# Side-chain replacements in an antibody Fv designed against ribosomal protein L30

## The surface under the binder

The binder covers a mixed surface of helix, strand and loop on 50S ribosomal protein L30 from Candidatus Rokubacteria bacterium. In the starting model, the heavy chain of this antibody Fv lies over a largely nonpolar patch bordered by charged side chains, while the light chain meets a target loop and a nearby arginine. All structures and outcomes here are computational predictions, and none rests on measured binding.

Target sequence: MPSAASSGCKGRTTRDGSRPRVTGRRPPVAKSLKITLVKSIIGMSPTQEATVKALGLRHIRQTVEHDDTPTIRGMIATVPFCLQVETAK

Starting design: VH: QVQLVQSGAEVKKPGASVKVSCKASGYAFELNNLHWVRQAPGQGLEWMGWIYALRDKTNYAQKVQGRVTMTADTSTSTAYMDLRSLRSDDTAVYYCARMFFIEELNVWGQGTTVTVSS VL: DIVMTQTPLSLSVTPGQPASISCKSSQSLLDDDGINYLYWYLQKPGQPPQLLIYEASNRASGVPDRFSGSGSGTDFTLKISRVEAEDVGIYYCMQSYDKNFTFGQGTKVEIK

Co-folded model of the target and the binder:
């Protein structure tokens, strides 16, 4: 269907074949953080609960991995007593 | 590997101060709490407090509140415990530690012996 | 602060025999998610403490299965099914339920 949109001349129609490299996408992160929830979110303030959920954490001992960015560091700093953080390789 | 390496032994007189250092490596030092625990000769473990370096946030045990200051230098990944107005019952081995349930991250420093004697 | 009381404070055991250490807290350590924030550490002679049991009943990596933890709320037990010579040292329970961590007094385990 030719109405691809805005100006489909940009090779977006098939996009480059890089789609299969979902996990290797650019720009690659310089490093990652492995963040583990070590204290229950039950009874947290609404702000703290929202932060834990935004990190992708729901259960004690669940671990998630995020890019090491100022935003993620700020979220960690909101609830540091509930988290255990390690640099991923 | 995660390591915590502490400064050397100290001998002090009553009324003086001591500052013990703890250099961390192998993990995100500024993003985790670091605890200080001491152990008097022949006695049990006594938790002294923790520091969260990124925000310079601390929490001190009641028994040492007012005499202890915990600080950190994130550029060198080094924590410090400063204990003032020393008394003879402050004689102990002082440990820095990561005290979490993830065992590969549960790491203690080698300990720093502080002796307070006249 | 949550007071942690261990009994006995000293235990002399014949090799191969079982040992049992009790830890009682002044407040419940059980969270709404059913997790007990109770930990057991062993301090062998001349060494810093090492983690044995986390969350009351889970063995840390590398800990032999002769060590087991049980209990909930305020009453917890560490059992060693058959004491061996390398088990000598001081055992501590510790709570992380409160933001101020506290340890039990320690139980010294010796071989007689």
């Amino acid at each position: 269907m030719p109405s691809a949109a805005s100006s489909g001349c940009k090779g977006r129609t098939t996009r480059d074949g890089s789609r299969p490299r979902v996990t290797g996408r650019r720009p690659p992160v310089a490093k990652s953080l492995k963040i583990t929830l070590v204290k229950s979110i039950i009874g947290m303030s609404p702000t703290q609960e929202a932060t834990v959920k935004a990190l992708g954490l729901r259960h004690i001992r669940q671990t998630v991995e995020h890019d090491d960015t100022p935003t993620i560091r700020g979220m960690i700093a909101t609830v540091p007593f509930c988290l255990q953080v390690e640099t991923a390789k | 590997q995660v390591q915590l390496v502490q400064s050397g032994a100290e001998v002090k007189k009553p009324g003086a101060s001591v500052k013990v250092s703890c250099k961390a490596s192998g993990y995100a030092f500024e993003l985790n709490n670091l605890h200080w625990v001491r152990q008097a000769p022949g006695q049990g473990l006594e938790w002294m407090g923790w520091i969260y370096a990124l925000r310079d946030k601390t929490n001190y045990a009641q028994k040492v509140q007012g005499r202890v200051t915990m600080t950190a230098d994130t550029s060198t990944s080094t924590a410090y415990m400063d204990l003032r107005s020393l008394r003879s019952d402050d004689t102990a081995v002082y440990y820095c530690a990561r005290m979490f349930f993830i065992e590969e991250l549960n790491v203690w420093g080698q300990g720093t012996t502080v002796t307070v004697s006249s | 602060d949550i007071v942690m009381t261990q009994t006995p404070l000293s235990l002399s055991v014949t090799p191969g025999q079982p040992a049992s250490i009790s830890c009682k807290s002044s407040q419940s350590l059980l969270d709404d998610d059913g997790i007990n924030y109770l930990y057991w550490y062993l301090q062998k002679p001349g060494q810093p403490p090492q983690l044995l049991i986390y969350e009351a009943s889970n063995r840390a990596s590398g800990v032999p299965d002769r060590f087991s933890g049980s209990g909930s709320g305020t009453d917890f037990t560490l059992k060693i099914s058959r004491v061996e010579a390398e088990d000598v040292g001081i055992y501590y329970c510790m709570q992380s339920y409160d933001k101020n961590f506290t340890f039990g007094q320690g139980t010294k385990v010796e071989i007689k």

Residues are numbered sequentially along each chain, without an antibody numbering scheme. Binder residues are labelled heavy or light, and all others belong to the target.

At the start, heavy L31 rests among target L33, R73, I76 and V85, and heavy N32 hydrogen-bonds to the backbone of V85. Heavy Y52 covers the helical residues A77 and P80. Salt bridges join heavy E30 to R73, heavy R98 to E86, and light E55 to R61, while light D33 and light Y37 hydrogen-bond to S40. Each trial makes one replacement in the baseline, meaning the best design so far, and is judged against it.

## Trial 1: heavy A28P

Heavy A28P, in CDR-H1, makes the modelled interaction much stronger. The alanine only grazes V85 and T87, whereas proline lies against V85, E86 and T87 along a target strand. Its ring adds nonpolar surface and restricts the backbone, which may hold the loop in a shape that suits this strand.

Elsewhere, heavy I102 meets R61, light I35 meets I60 and light F101 meets F81, while heavy F100 loses its packing on Q84. The benefit may therefore extend beyond the proline itself. The replacement enters the baseline.

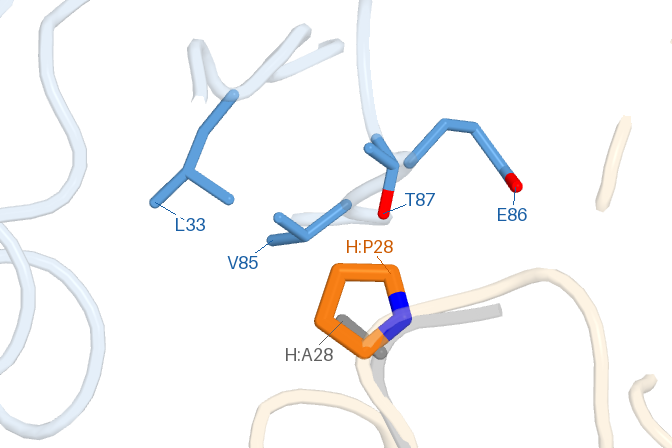
Heavy A28P beside target L33, V85, E86 and T87, with the old side chain in gray, the new one in orange and target residues in blue. The close-ups each come from a single predicted structure, whose polar contacts are dashed; only those that persist from model to model count as bonds in the text.

## Trial 2: heavy F101L

Heavy F101L leaves the modelled interaction about the same. In the baseline, this CDR-H3 phenylalanine lies against Q84 and hydrogen-bonds to it through its own backbone. Leucine gives up those contacts and settles on V38. The new aliphatic contact plausibly offsets the loss, and the baseline keeps phenylalanine.

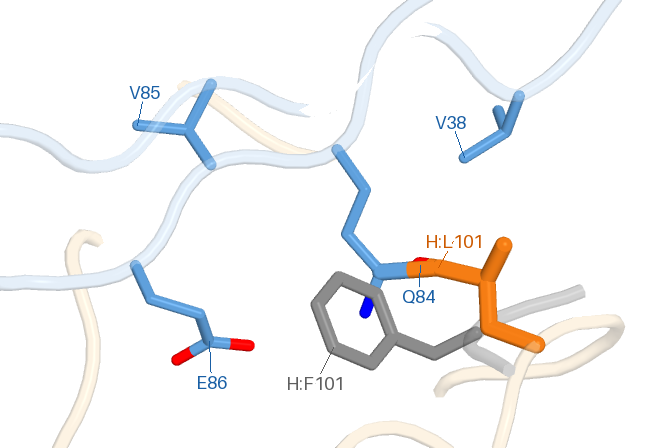
Heavy F101L with target V38, Q84, V85 and E86.

## Trial 3: heavy Y52W

Heavy Y52W, in CDR-H2, is strongly disfavored by the calculation. Tryptophan covers A77 and P80 just as tyrosine does, but the binder shifts on the target, bringing heavy L54 onto A77 and drawing heavy P28 off T87. These contacts alone hardly explain so large a penalty. One inference is that the fused rings are too bulky to sit against the helical surface without displacing the binder. Tyrosine stays.

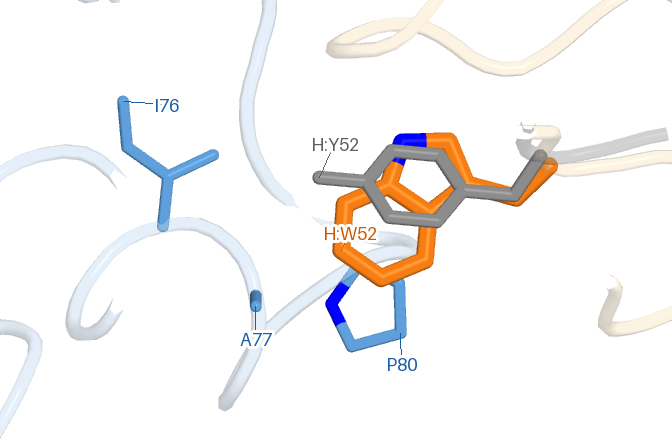
Heavy Y52W with target I76, A77 and P80.

## Trial 4: heavy Y52T

With heavy Y52T, the modelled interaction gets weaker. Threonine still reaches P80 but loses the tyrosine's contact with A77. Heavy L54 picks up A77, and the hydrogen bond from light D33 to S40 disappears. A short, branched side chain seems unable to span the surface that an aromatic ring covers, and the replacement is dropped.

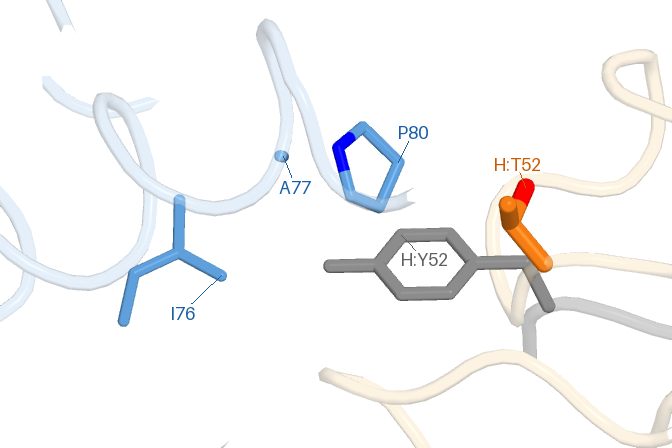
Heavy Y52T with target I76, A77 and P80.

## Trial 5: heavy Y52F

Heavy Y52F is favored by the calculation. Phenylalanine preserves the contacts with A77 and P80 and adds I76, although heavy P28 no longer packs against T87, nor heavy I102 against R61. The only chemical difference is the missing hydroxyl. Its removal probably lets a ring of the same size settle into this nonpolar patch without the cost of burying a polar group. Heavy F52 is carried forward alongside heavy P28.

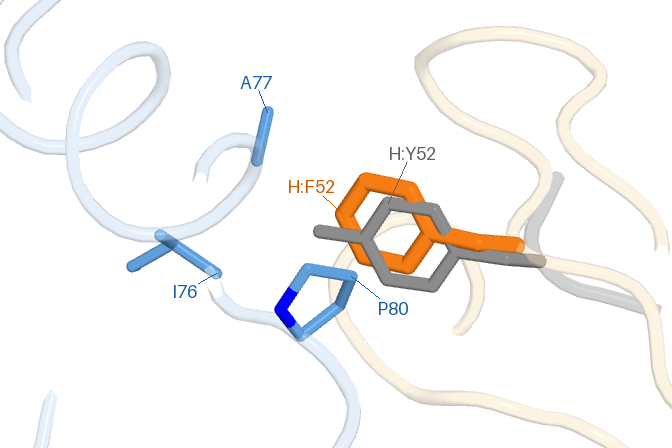
Heavy Y52F with target I76, A77 and P80.

## Trial 6: heavy N32Y

Heavy N32Y is disfavored by a wide margin in the calculation. The CDR-H1 asparagine sits against V85 and hydrogen-bonds to its backbone. The tyrosine variant cannot be placed reliably on the target, so its contacts are unknown. A large ring may simply not fit where a compact amide approaches the strand so closely. The baseline retains asparagine.

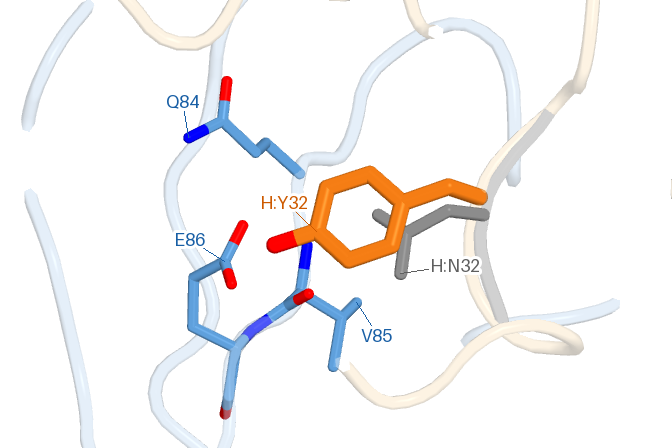
Heavy N32Y, with the variant laid onto the earlier design's pose, beside target Q84, V85 and E86.

## Trial 7: heavy L54Y

Heavy L54Y makes no appreciable difference to the modelled interaction. Leucine at this CDR-H2 position leans on R73, and tyrosine extends that contact to A77. Heavy K57 also gains a hydrogen bond to the backbone of A77, and heavy I102 returns to R61. The contacts do not explain why these additions bring no benefit, and leucine is kept.

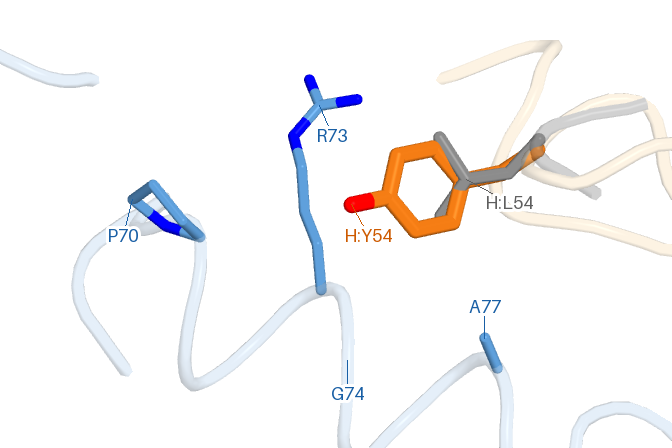
Heavy L54Y with target P70, R73, G74 and A77.

## Trial 8: heavy I102L

Heavy I102L, in CDR-H3, is neither favored nor disfavored by the calculation. Isoleucine only brushes Q84, while leucine reaches V38 and R61. Moving the branch point redirects the same nonpolar volume, but apparently toward a spot where extra packing is worth little. The baseline is unchanged.

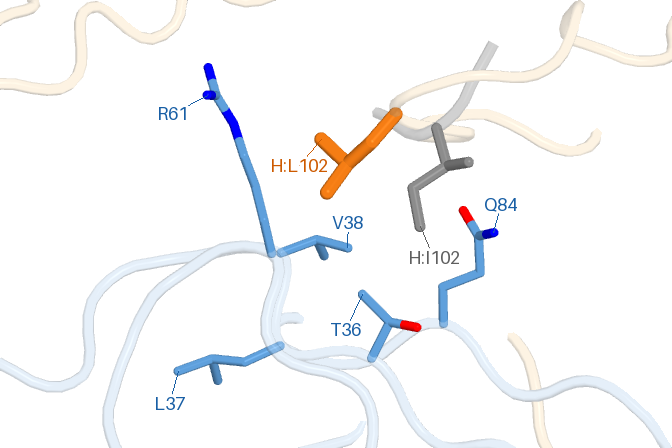
Heavy I102L with target T36, L37, V38, R61 and Q84.

## Trial 9: heavy N33L

Heavy N33L strengthens the modelled interaction. The CDR-H1 asparagine makes only glancing contact with P80 and F81, whereas leucine packs against both, and the binder shifts its position on the target. Proline and phenylalanine side chains offer an amide no conventional hydrogen-bonding partner, so a nonpolar residue of similar size is likely the better match. Heavy L33 joins heavy P28 and heavy F52 in the baseline.

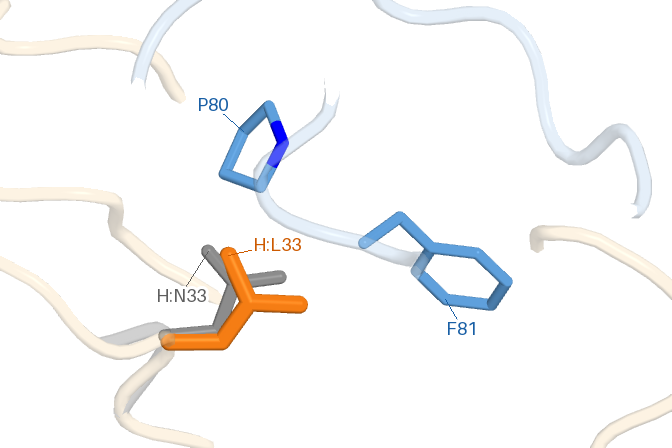
Heavy N33L, with the old binder laid onto the new pose, beside target P80 and F81.

## Trial 10: heavy E104H

After heavy E104H, the modelled interaction is essentially unchanged. The CDR-H3 glutamate has no persistent contact with the target, and histidine only skims Q84. The position seems too peripheral for either the lost negative charge or the added ring to matter. Glutamate remains.

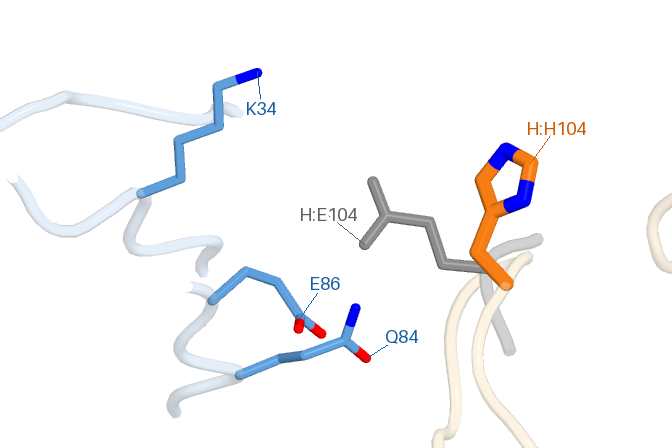
Heavy E104H with target K34, Q84 and E86.

## Trial 11: heavy K57I

Heavy K57I is neutral in the calculation. Lysine at this CDR-H2 position does not steadily engage the target, and isoleucine comes just within reach of A77. A nonpolar side chain helps mainly when it becomes buried, and this one probably buries too little. It is not adopted.

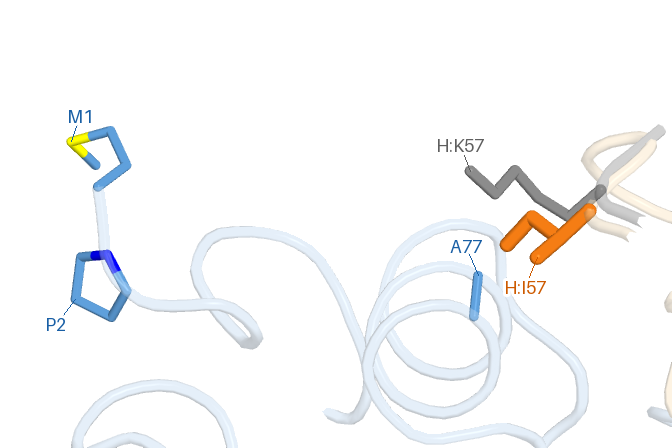
Heavy K57I with target M1, P2 and A77.

## Trial 12: light D98F

Light D98F, in CDR-L3, leaves the modelled interaction about as strong as before. Aspartate lightly touches S6 and K39, while phenylalanine forms a hydrogen bond to K39 through its own backbone. Heavy P28 also gains contact with target L33, and light K99 with F81. The new ring finds no packing partner of its own, which may be why the changes bring no advantage. The baseline keeps aspartate.

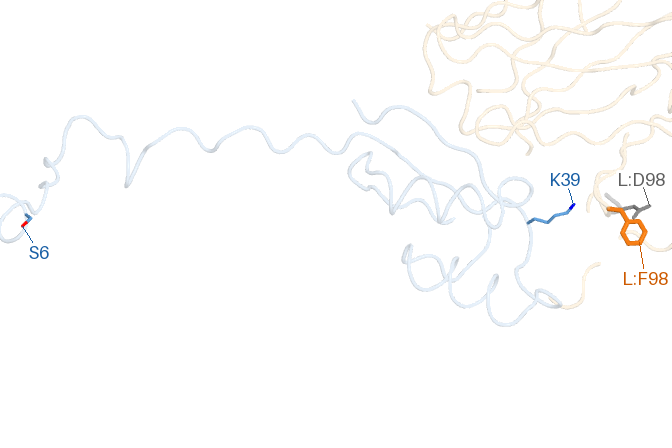
Light D98F with target S6 and K39.

## Trial 13: heavy Y27F

Heavy Y27F has no clear effect on the modelled interaction. Either ring at this CDR-H1 position makes only marginal contact with E86. The same loss of a hydroxyl is favored at heavy position 52, which suggests that its value depends on the ring lying against nonpolar target surface. Tyrosine is retained here.

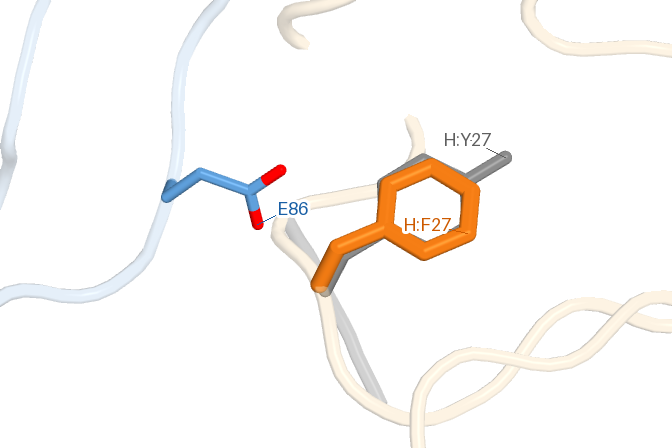
Heavy Y27F with target E86.

## Trial 14: heavy F100G

Heavy F100G comes out roughly level with the baseline in the calculation. Phenylalanine and glycine both scarcely reach Q84, and the neighbouring heavy F101 gains contact with R61. Since an entire aromatic side chain can go without evident cost, it probably contributes little to this interface, although its neighbour may partly compensate. The replacement is not carried forward.

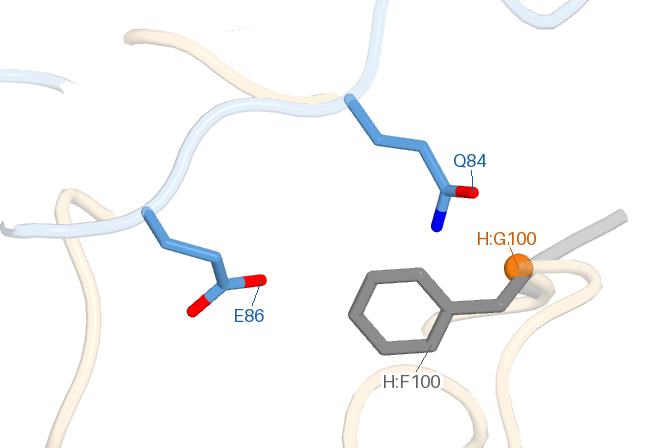
Heavy F100G with target Q84 and E86.

## Trial 15: heavy N32S

Heavy N32S weakens the modelled interaction. Serine preserves the hydrogen bond to the backbone of V85 but loses the asparagine's packing against that residue, and a new contact between heavy P28 and target L33 does not make up the difference. Together with the tyrosine result, this suggests a site that needs both a hydrogen bond and a close fit in size. Asparagine stays.

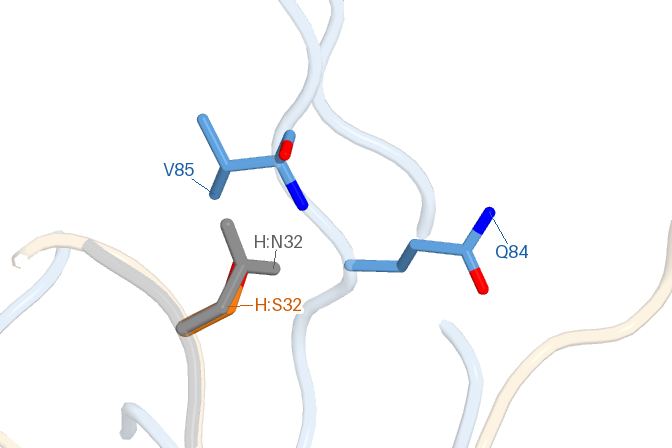
Heavy N32S with target Q84 and V85.

## Trial 16: heavy R55T

With heavy R55T, the modelled interaction holds about steady. The CDR-H2 arginine rests on A77, whereas threonine hardly reaches it, and the binder shifts. The arginine forms no salt bridge with the target, so shortening it may sacrifice only a modest contact. The baseline stays as it is.

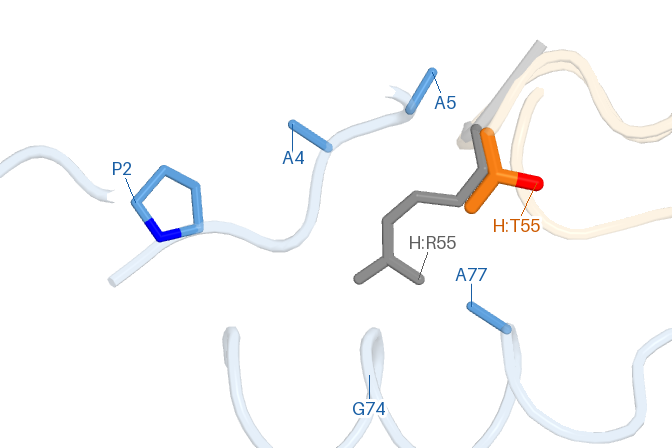
Heavy R55T with target P2, A4, A5, G74 and A77.

## Trial 17: heavy F52V

Heavy F52V is disfavored by the calculation. Phenylalanine spans I76, A77 and P80, but valine holds only P80, leaving heavy L54 to take up A77. The pattern resembles that of threonine, which has nearly the same shape. Nonpolar character alone therefore appears insufficient without the reach of the ring, and phenylalanine is kept.

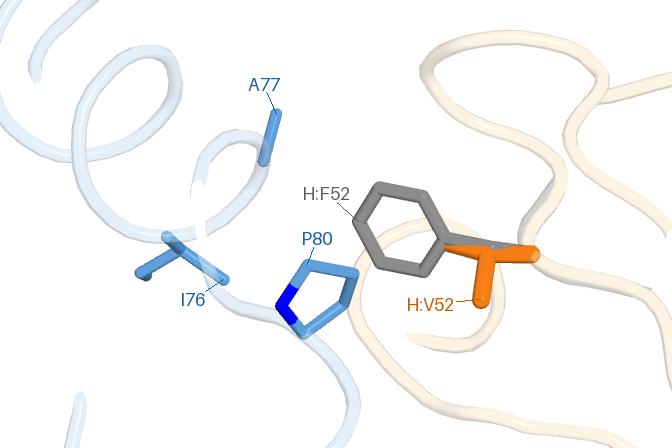
Heavy F52V with target I76, A77 and P80.

## The design with heavy A28P, N33L and Y52F

The best design overall combines heavy A28P, heavy N33L and heavy Y52F with an unaltered light chain. Its modelled interaction is much stronger than that of the starting design, and its interface is predicted with confidence.

Final design: VH: QVQLVQSGAEVKKPGASVKVSCKASGYPFELNLLHWVRQAPGQGLEWMGWIFALRDKTNYAQKVQGRVTMTADTSTSTAYMDLRSLRSDDTAVYYCARMFFIEELNVWGQGTTVTVSS VL: DIVMTQTPLSLSVTPGQPASISCKSSQSLLDDDGINYLYWYLQKPGQPPQLLIYEASNRASGVPDRFSGSGSGTDFTLKISRVEAEDVGIYYCMQSYDKNFTFGQGTKVEIK

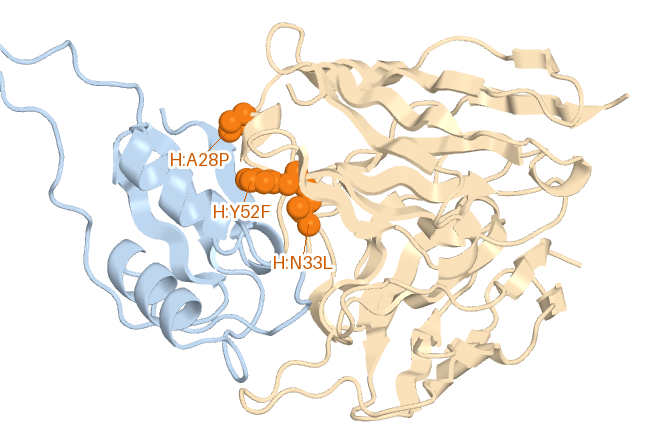
The whole final complex, with the target in pale blue, the binder in pale orange and the side chains that differ from the start as orange spheres.

## What the predictions favor against this target

On the helical patch formed by I76, A77, P80 and F81, the predictions favor nonpolar side chains of well-matched size: phenylalanine at heavy 52 and leucine at heavy 33. Along the strand containing V85 and E86, they favor proline at heavy 28 and asparagine at heavy 32, which combines packing with a hydrogen bond to the target backbone.

Other contacts appear in both the starting and final models, although no trial tests them directly. Heavy L31 supplies nonpolar packing against target L33 and V85. Heavy E30, heavy R98 and light E55 offer opposite charges to R73, E86 and R61, respectively, and light D33 and light Y37 hydrogen-bond to the loop at S40.

The replacements tried in CDR-H3, and at heavy 27, 54, 55 and 57 and light 98, make little predicted difference even when they add contacts. The changes to avoid are those that alter size at the closely fitted sites. The calculation disfavors shrinking heavy 52 to threonine or valine, or heavy 32 to serine, and it disfavors still more strongly the bulk of tryptophan at heavy 52 or tyrosine at heavy 32.